Researcher: The target is a clan AA aspartic protease from an unclassified Bacteroidota bacterium.

Target sequence: MPETKEAPRLTRNPDDCMGEIRAAMQLENADDRAVFERGYAGEDEIRTVETEGVVDTGSRPGLVIPRGLADRLGVRTQHTTEVGYADGRTATLDVVGPINVTIEERTIVVDAFVLPEDGVPLIGQIVLERLDLRADCAEQRLVAPPESPDGPVLPIR

Starting minibinder sequence: SKEEEEFERLVDELYKSVVKLLKDKEARRKILILIYVNTQKISLGELSAFIEEVMEIVNEIIN

The predicted pose of the binder on its target:
């Protein structure tokens, strides 16, 4: 099943609820947050972006953001990696972070792949799994599963 | 433990020194993040050498 980069979908087939699921998210530089929490910077120094992402469960990288957004966050380049497209082409993308991602009042820390061009941020399956959020086709939004309405249930070691 | 407490005390003193010495906010931000990232990875035994490294960088920035 080919996924297009223009309209990622979480619906099962054309006869199901069709539509693009978008979610508001806050991204912040996790290093800035950590320095603030140690008491050596002001909260106003934490680089933060409010944005909207498109949910794309076909995306293995987790979080994908455009270069301009990565620059506004000021996150470190961690490494580069090759990613593959559905048509068999590959590209080499920067991986940047760490980023605190908040969606539906749930927060995780992730790295992100950087799009070389402007575009809409993509929220991949790894982000949803770590946040314990699911796509709701009828509501066209992300929802918490009934067993964990307030956040992930797996304990942090 | 006493070792963890001594480590944290020395790290906090390093942060305070950097804040006192570096007034340029961009330079300071970079060094504070450097301290944070590296002190997650090292032990008390490695800390003295790390502090010396940071202060060398700070002195290069100031001069």
């Amino acid at each position: 099943m080919p996924e297009t980069k223009e309209a990622p979908r979480l619906t099962r087939n054309p006869d199901d609820c069709m539509g693009e699921i978008r979610a508001a998210m806050q991204l912040e530089n996790a290093d800035d947050r950590a320095v603030f929490e140690r008491g050596y910077a002001g909260e106003d120094e934490i680089r933060t972006v409010e944005t909207e992402g498109v949910v794309d469960t076909g995306s293995r990288p987790g979080l994908v953001i455009p270069r301009g957004l990565a620059d506004r966050l000021g996150v470190r380049t961690q490494h580069t990696t090759e990613v593959g497209y559905a048509d068999g082409r590959t590209a080499t993308l920067d991986v940047v972070g760490p980023i605190n991602v908040t969606i539906e009042e749930r927060t995780i820390v992730v790295d992100a792949f950087v799009l070389p061009e402007d575009g809409v941020p993509l929220i991949g399956q790894i982000v949803l799994e770590r946040l314990d959020l699911r796509a709701d086709c009828a509501e066209q939004r992300l929802v918490a599963p009934p067993e964990s309405p307030d956040g992930p249930v797996l304990p942090i070691r | 433990s006493k070792e963890e407490e001594e480590f944290e005390r020395l790290v906090d003193e390093l942060y305070k020194s950097v804040v006192k010495l570096l007034k340029d906010k961009e330079a300071r931000r970079k060094i504070l993040i450097l301290i944070y990232v590296n002190t997650q990875k090292i032990s008390l035994g490695e800390l003295s050498a790390f502090i010396e490294e940071v202060m060398e960088i700070v002195n290069e920035i100031i001069n």

Modeller: All structures and binding changes discussed here are computed, not measured in the lab.

Researcher: What does E60K do to the starting binder?

Modeller: It is predicted to be beneficial and becomes the incumbent, the best design so far. Position 60 lies in the binder's third helix, and neither glutamate nor lysine keeps up a contact with the target, so the interface does not explain the gain.

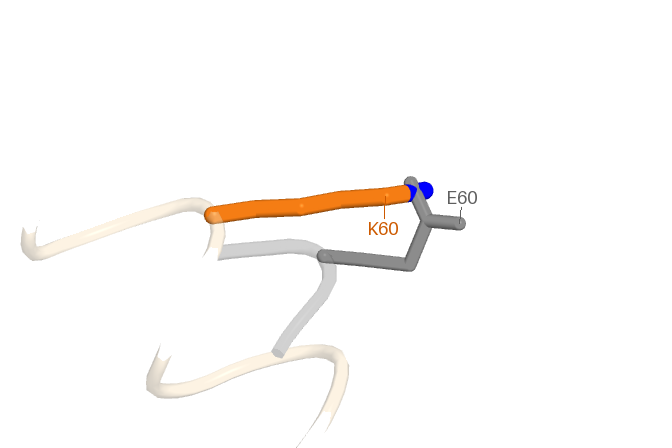
Close-up of E60K, with the old side chain gray and the new one orange; target residues, blue in these views, are too distant to appear. Here and below, any dashes link polar atoms that lie close in one sampled model; only those that persist from model to model count as bonds in the text.

Researcher: With K60 in place, what about K20E in the first helix?

Modeller: That variant comes out far behind in the prediction. K20 has no lasting contact with the target, yet with glutamate there the binder cannot be placed reliably. The added negative charge may suit this largely acidic site poorly, but no lost contact accounts for the result.

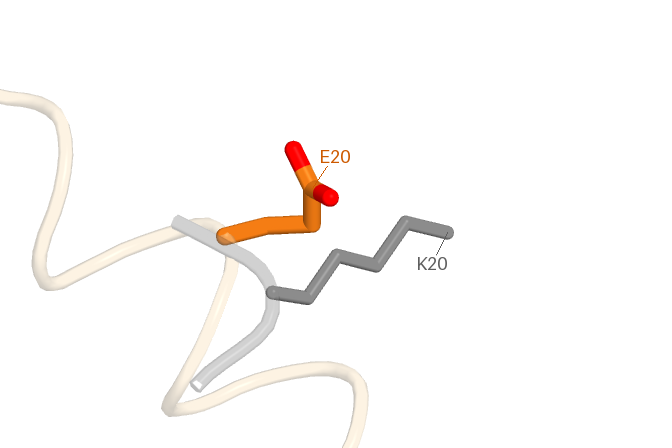
K20E overlaid on the earlier design's pose, with no target residue near enough to draw.

Researcher: And L10R, in the same helix?

Modeller: It is predicted to be strongly deleterious. L10 does not engage the target either, but the arginine variant has no dependable binding mode. Leucine may help hold the binder's helices together, a job that a charged side chain does badly.

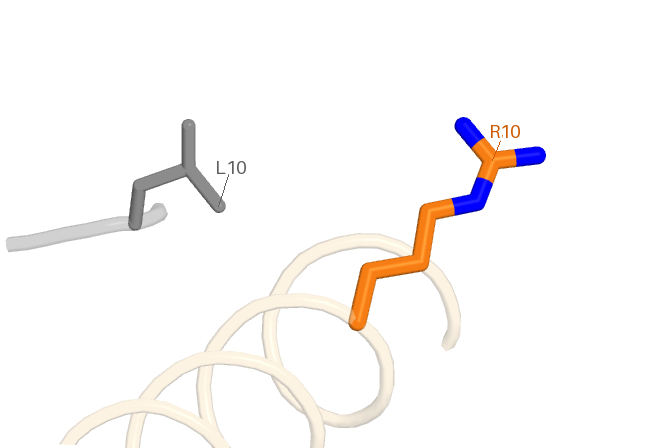
L10R superimposed on the earlier design's pose, with no target residue in range.

Researcher: How does R29D fare in the second helix?

Modeller: It is predicted to bind much worse. The binder's R29 forms a salt bridge with the target's D32, hydrogen-bonds to the backbone of E45 and lies against R47, despite their shared positive charge. With aspartate, the placement of the binder becomes uncertain. A short, negative side chain could complement R47, but it probably gives up arginine's reach and repels the nearby acidic residues.

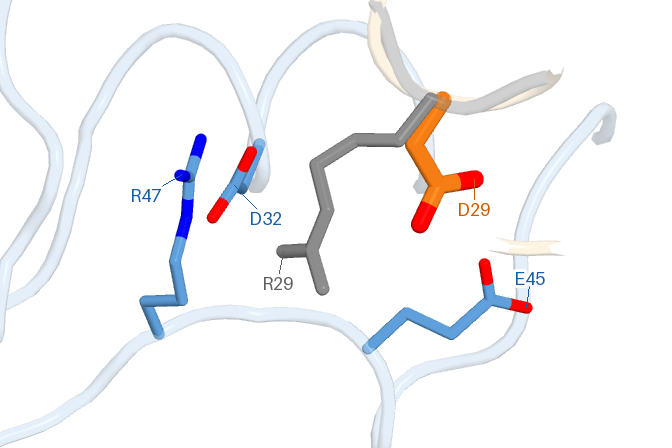
R29D laid onto the earlier design's pose, with target residues D32, E45 and R47.

Researcher: What happens with L32I?

Modeller: The prediction puts it far behind. The binder's L32, in the second helix, rests against the target's V35 and Y40, while the isoleucine variant finds no convincing pose. The two side chains are equally large and hydrophobic, which points to shape: isoleucine branches closer to the backbone and may fit less well.

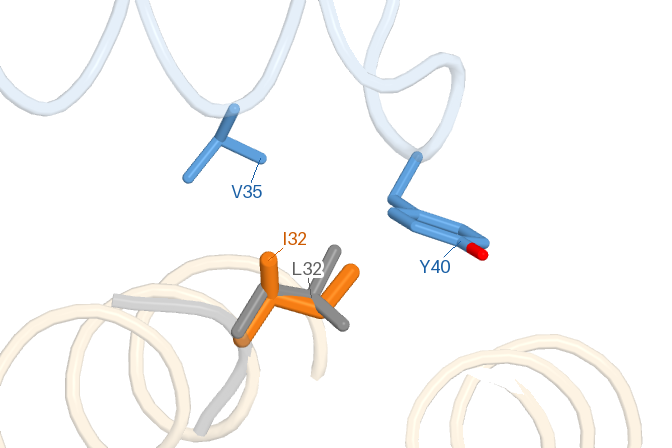
Close-up of L32I with target residues V35 and Y40.

Researcher: What about Y15W?

Modeller: A large loss in binding is predicted. Y15, in the binder's first helix, lies against the target's R38 and Y40, where a flat ring can meet both an arginine side chain and another aromatic. Tryptophan leaves the complex poorly defined, perhaps because its larger ring system does not fit that space.

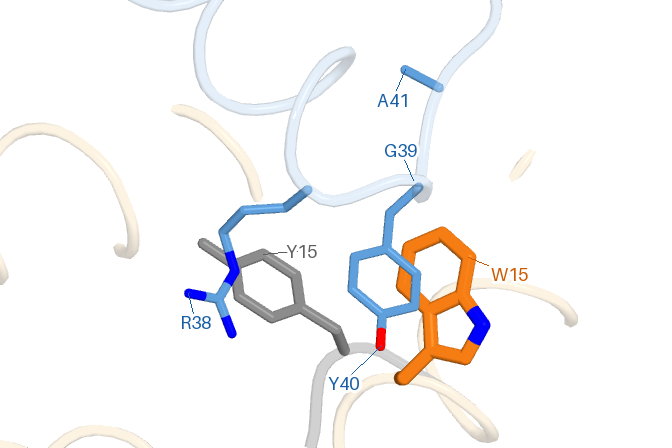
Y15W overlaid on the earlier design's pose, with target residues R38, G39, Y40 and A41.

Researcher: Back at position 32, how does L32F do?

Modeller: It is predicted to be strongly deleterious, so the incumbent still carries only E60K. Leucine's fit against the target's V35 and Y40 gives way to an uncertain pose. With both a differently branched side chain and a bulkier ring falling behind, hydrophobicity alone seems insufficient here.

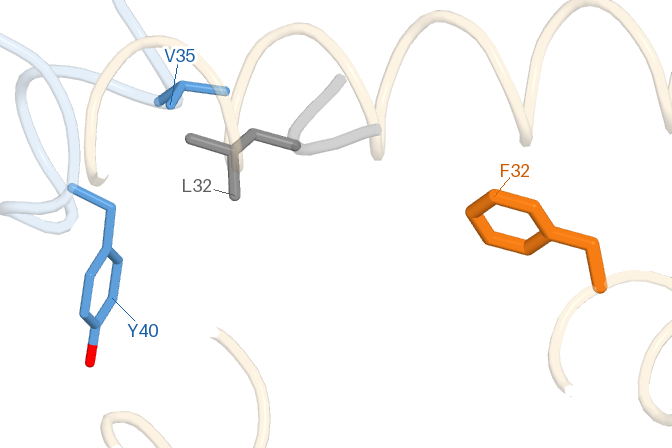
L32F superimposed on the earlier design's pose, with target residues V35 and Y40.

Researcher: What does I33N do, one residue along?

Modeller: It comes out ahead in the prediction, making E60K+I33N the incumbent. I33 puts a hydrocarbon side chain against the target's charged D31. Asparagine still touches D31 and adds a hydrogen bond to the target's D32, although the binder's R29 loses its salt bridge to that same aspartate. The net gain suggests that this acidic patch is better served by an amide that can donate a hydrogen bond.

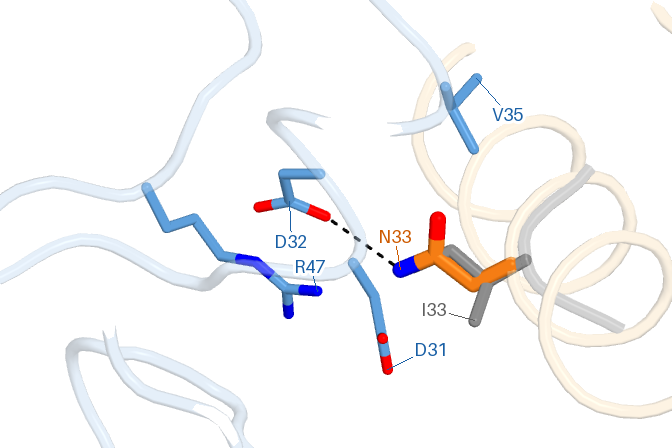
Close-up of I33N with target residues D31, D32, V35 and R47.

Researcher: And Y36H on that background?

Modeller: It is predicted to bind better and is carried forward, giving E60K+I33N+Y36H. Further along the binder's second helix, tyrosine and histidine both sit against the target's D31 and A34. A smaller, more polar ring may be more comfortable beside the aspartate, but the unchanged contacts leave the reason open.

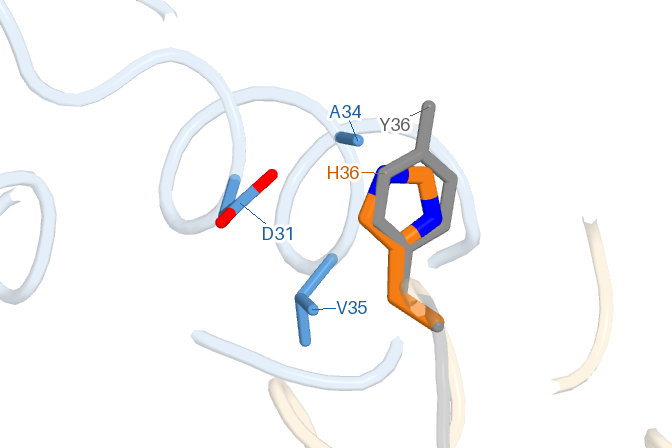
Close-up of Y36H with target residues D31, A34 and V35.

Researcher: What is the effect of N33A?

Modeller: The variant falls far behind in the prediction. The incumbent's N33 hydrogen-bonds to the target's D32, whereas alanine only grazes V35. A methyl group can neither make that bond nor fill much space, so either loss could be responsible.

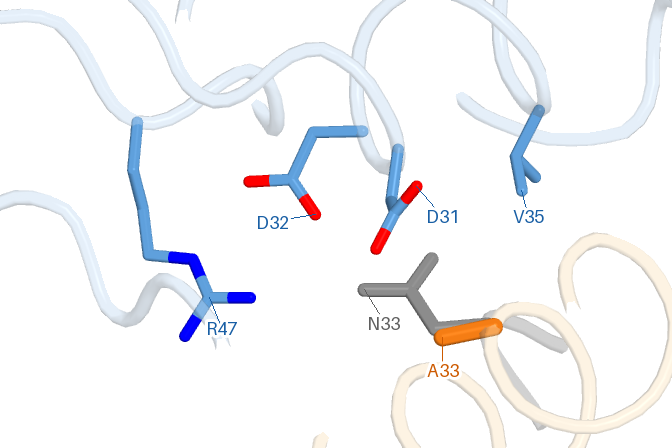
Close-up of N33A with target residues D31, D32, V35 and R47.

Researcher: How does L32I fare now that N33 and H36 are present?

Modeller: Again it is predicted to bind much worse. This time isoleucine does reach the target's V35 and Y40, as leucine does. The binder's H36 changes its contacts, leaving A34, touching V35 and hydrogen-bonding to D31. That rearrangement hints that isoleucine alters how the helix sits, and the extra hydrogen bond does not make up for it.

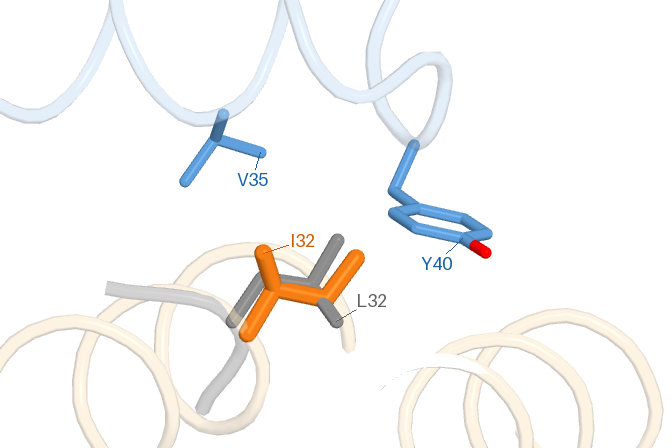
L32I shown beside target residues V35 and Y40.

Researcher: What about Y15Q?

Modeller: It is predicted to be highly deleterious. Tyrosine's contacts with the target's R38 and Y40 are replaced by a binding mode too uncertain to interpret. Glutamine is polar but flexible, and probably cannot supply the broad, flat surface that the ring offers those residues.

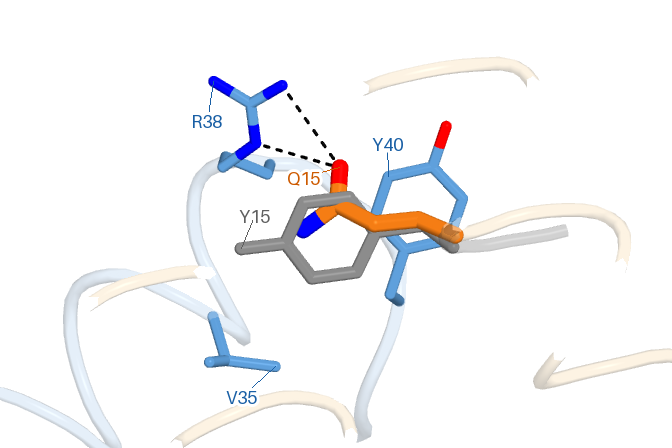
Close-up of Y15Q with target residues V35, R38 and Y40.

Researcher: How does N33L compare with the incumbent?

Modeller: It comes out far behind in the prediction. Leucine leans on the target's D31, and the binder's H36 gains a contact with V35, but the hydrogen bond to the target's D32 is gone. Asparagine now outperforms isoleucine, alanine and leucine, which suggests that its polar group matters more than filling space.

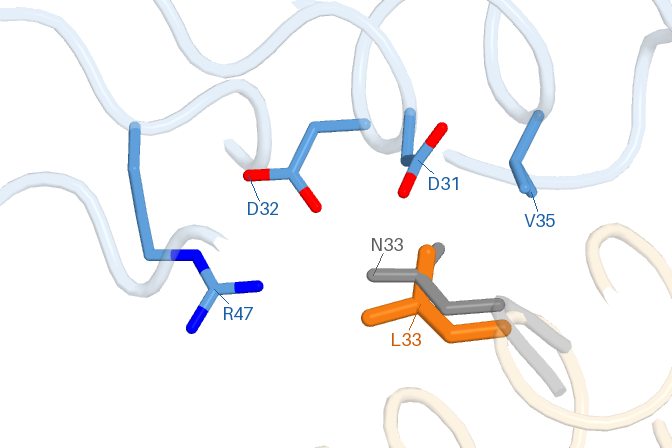
Close-up of N33L with target residues D31, D32, V35 and R47.

Researcher: And Y15F?

Modeller: It is predicted to bind worse, though the drop is smaller than with tryptophan or glutamine. Phenylalanine keeps tyrosine's contacts with the target's R38 and Y40, consistent with a ring of this size fitting the site. The remaining gap implies a role for the hydroxyl, although no specific hydrogen bond shows what that role is.

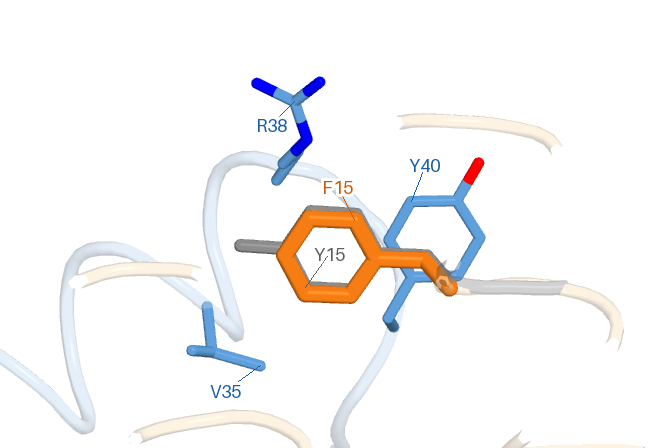
Close-up of Y15F with target residues V35, R38 and Y40.

Researcher: What does V11M do in the first helix?

Modeller: The prediction places it behind the incumbent. V11 only brushes the target's R38, and the longer methionine makes fuller contact with it. However, the binder's neighboring D12 loses a hydrogen bond that it makes to the target's Y40 in the incumbent. The added bulk may disturb a polar interaction worth more than the new packing.

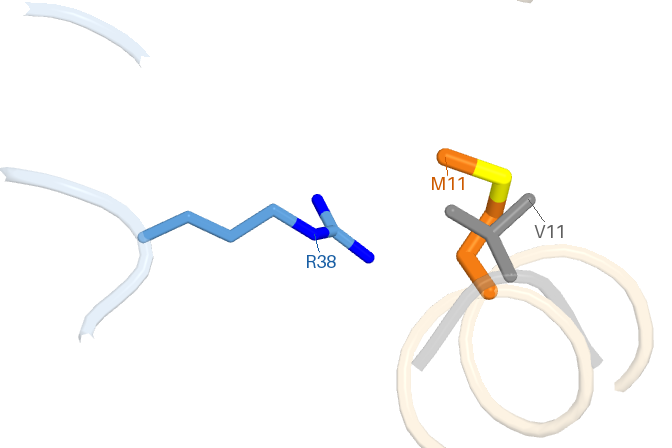
Close-up of V11M with target residue R38.

Researcher: What about R29N?

Modeller: It is predicted to be deleterious, and the incumbent stays. In this background, the binder's R29 lies along the target's R47, with their positive charges close together. Asparagine removes that apparent repulsion and hydrogen-bonds to R47, yet still loses out. Taken with R29D, this suggests that arginine's long side chain, or its charge near the acidic patch, outweighs the cost of being beside another arginine.

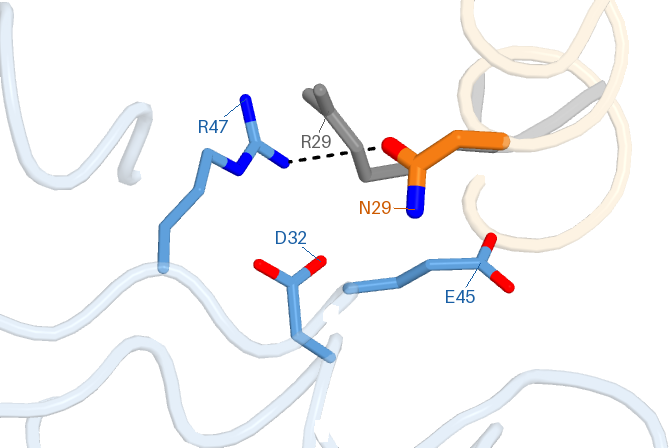
Close-up of R29N with target residues D32, E45 and R47.

Researcher: Which design is best overall?

Modeller: E60K+I33N+Y36H, which has a confidently modelled interface and is predicted to bind far better than the starting design.

Final sequence: SKEEEEFERLVDELYKSVVKLLKDKEARRKILNLIHVNTQKISLGELSAFIEEVMEIVNKIIN

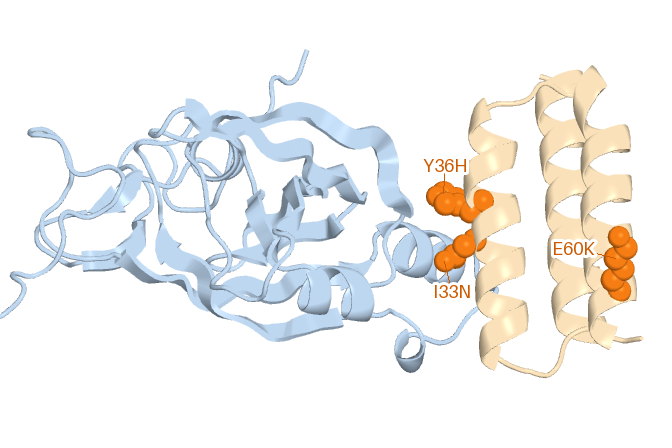
The whole final complex, with the target pale blue, the binder pale orange and the side chains that differ from the start shown as orange spheres.

Researcher: What does this target want from a binder?

Modeller: The predictions favor two helices covering both the surface around the target's V35, R38 and Y40 and its acidic D31 and D32.

In the binder's first helix, E8 and D12 form salt bridges with R38, D12 also hydrogen-bonds to Y40, and K16 and V19 rest against Y40, though none of these is tested by substitution. Position 15 favors tyrosine against R38 and Y40, with phenylalanine the least costly alternative tried. Position 11 does better with valine than with the longer methionine.

In the second helix, the predictions favor arginine at 29 beside the target's R47, and leucine specifically at 32 against V35 and Y40. Position 33 favors asparagine, hydrogen-bonded to the target's D32, and position 36 favors histidine over tyrosine beside D31 and A34. The binder's V37, also untested, touches the target's R76.

The changes to avoid are hydrophobic side chains at 33, altered shapes at 15 and 32, and short polar or acidic replacements at 29. Positions away from the interface also matter, with the predictions favoring L10 over arginine, and lysine over glutamate at both 20 and 60.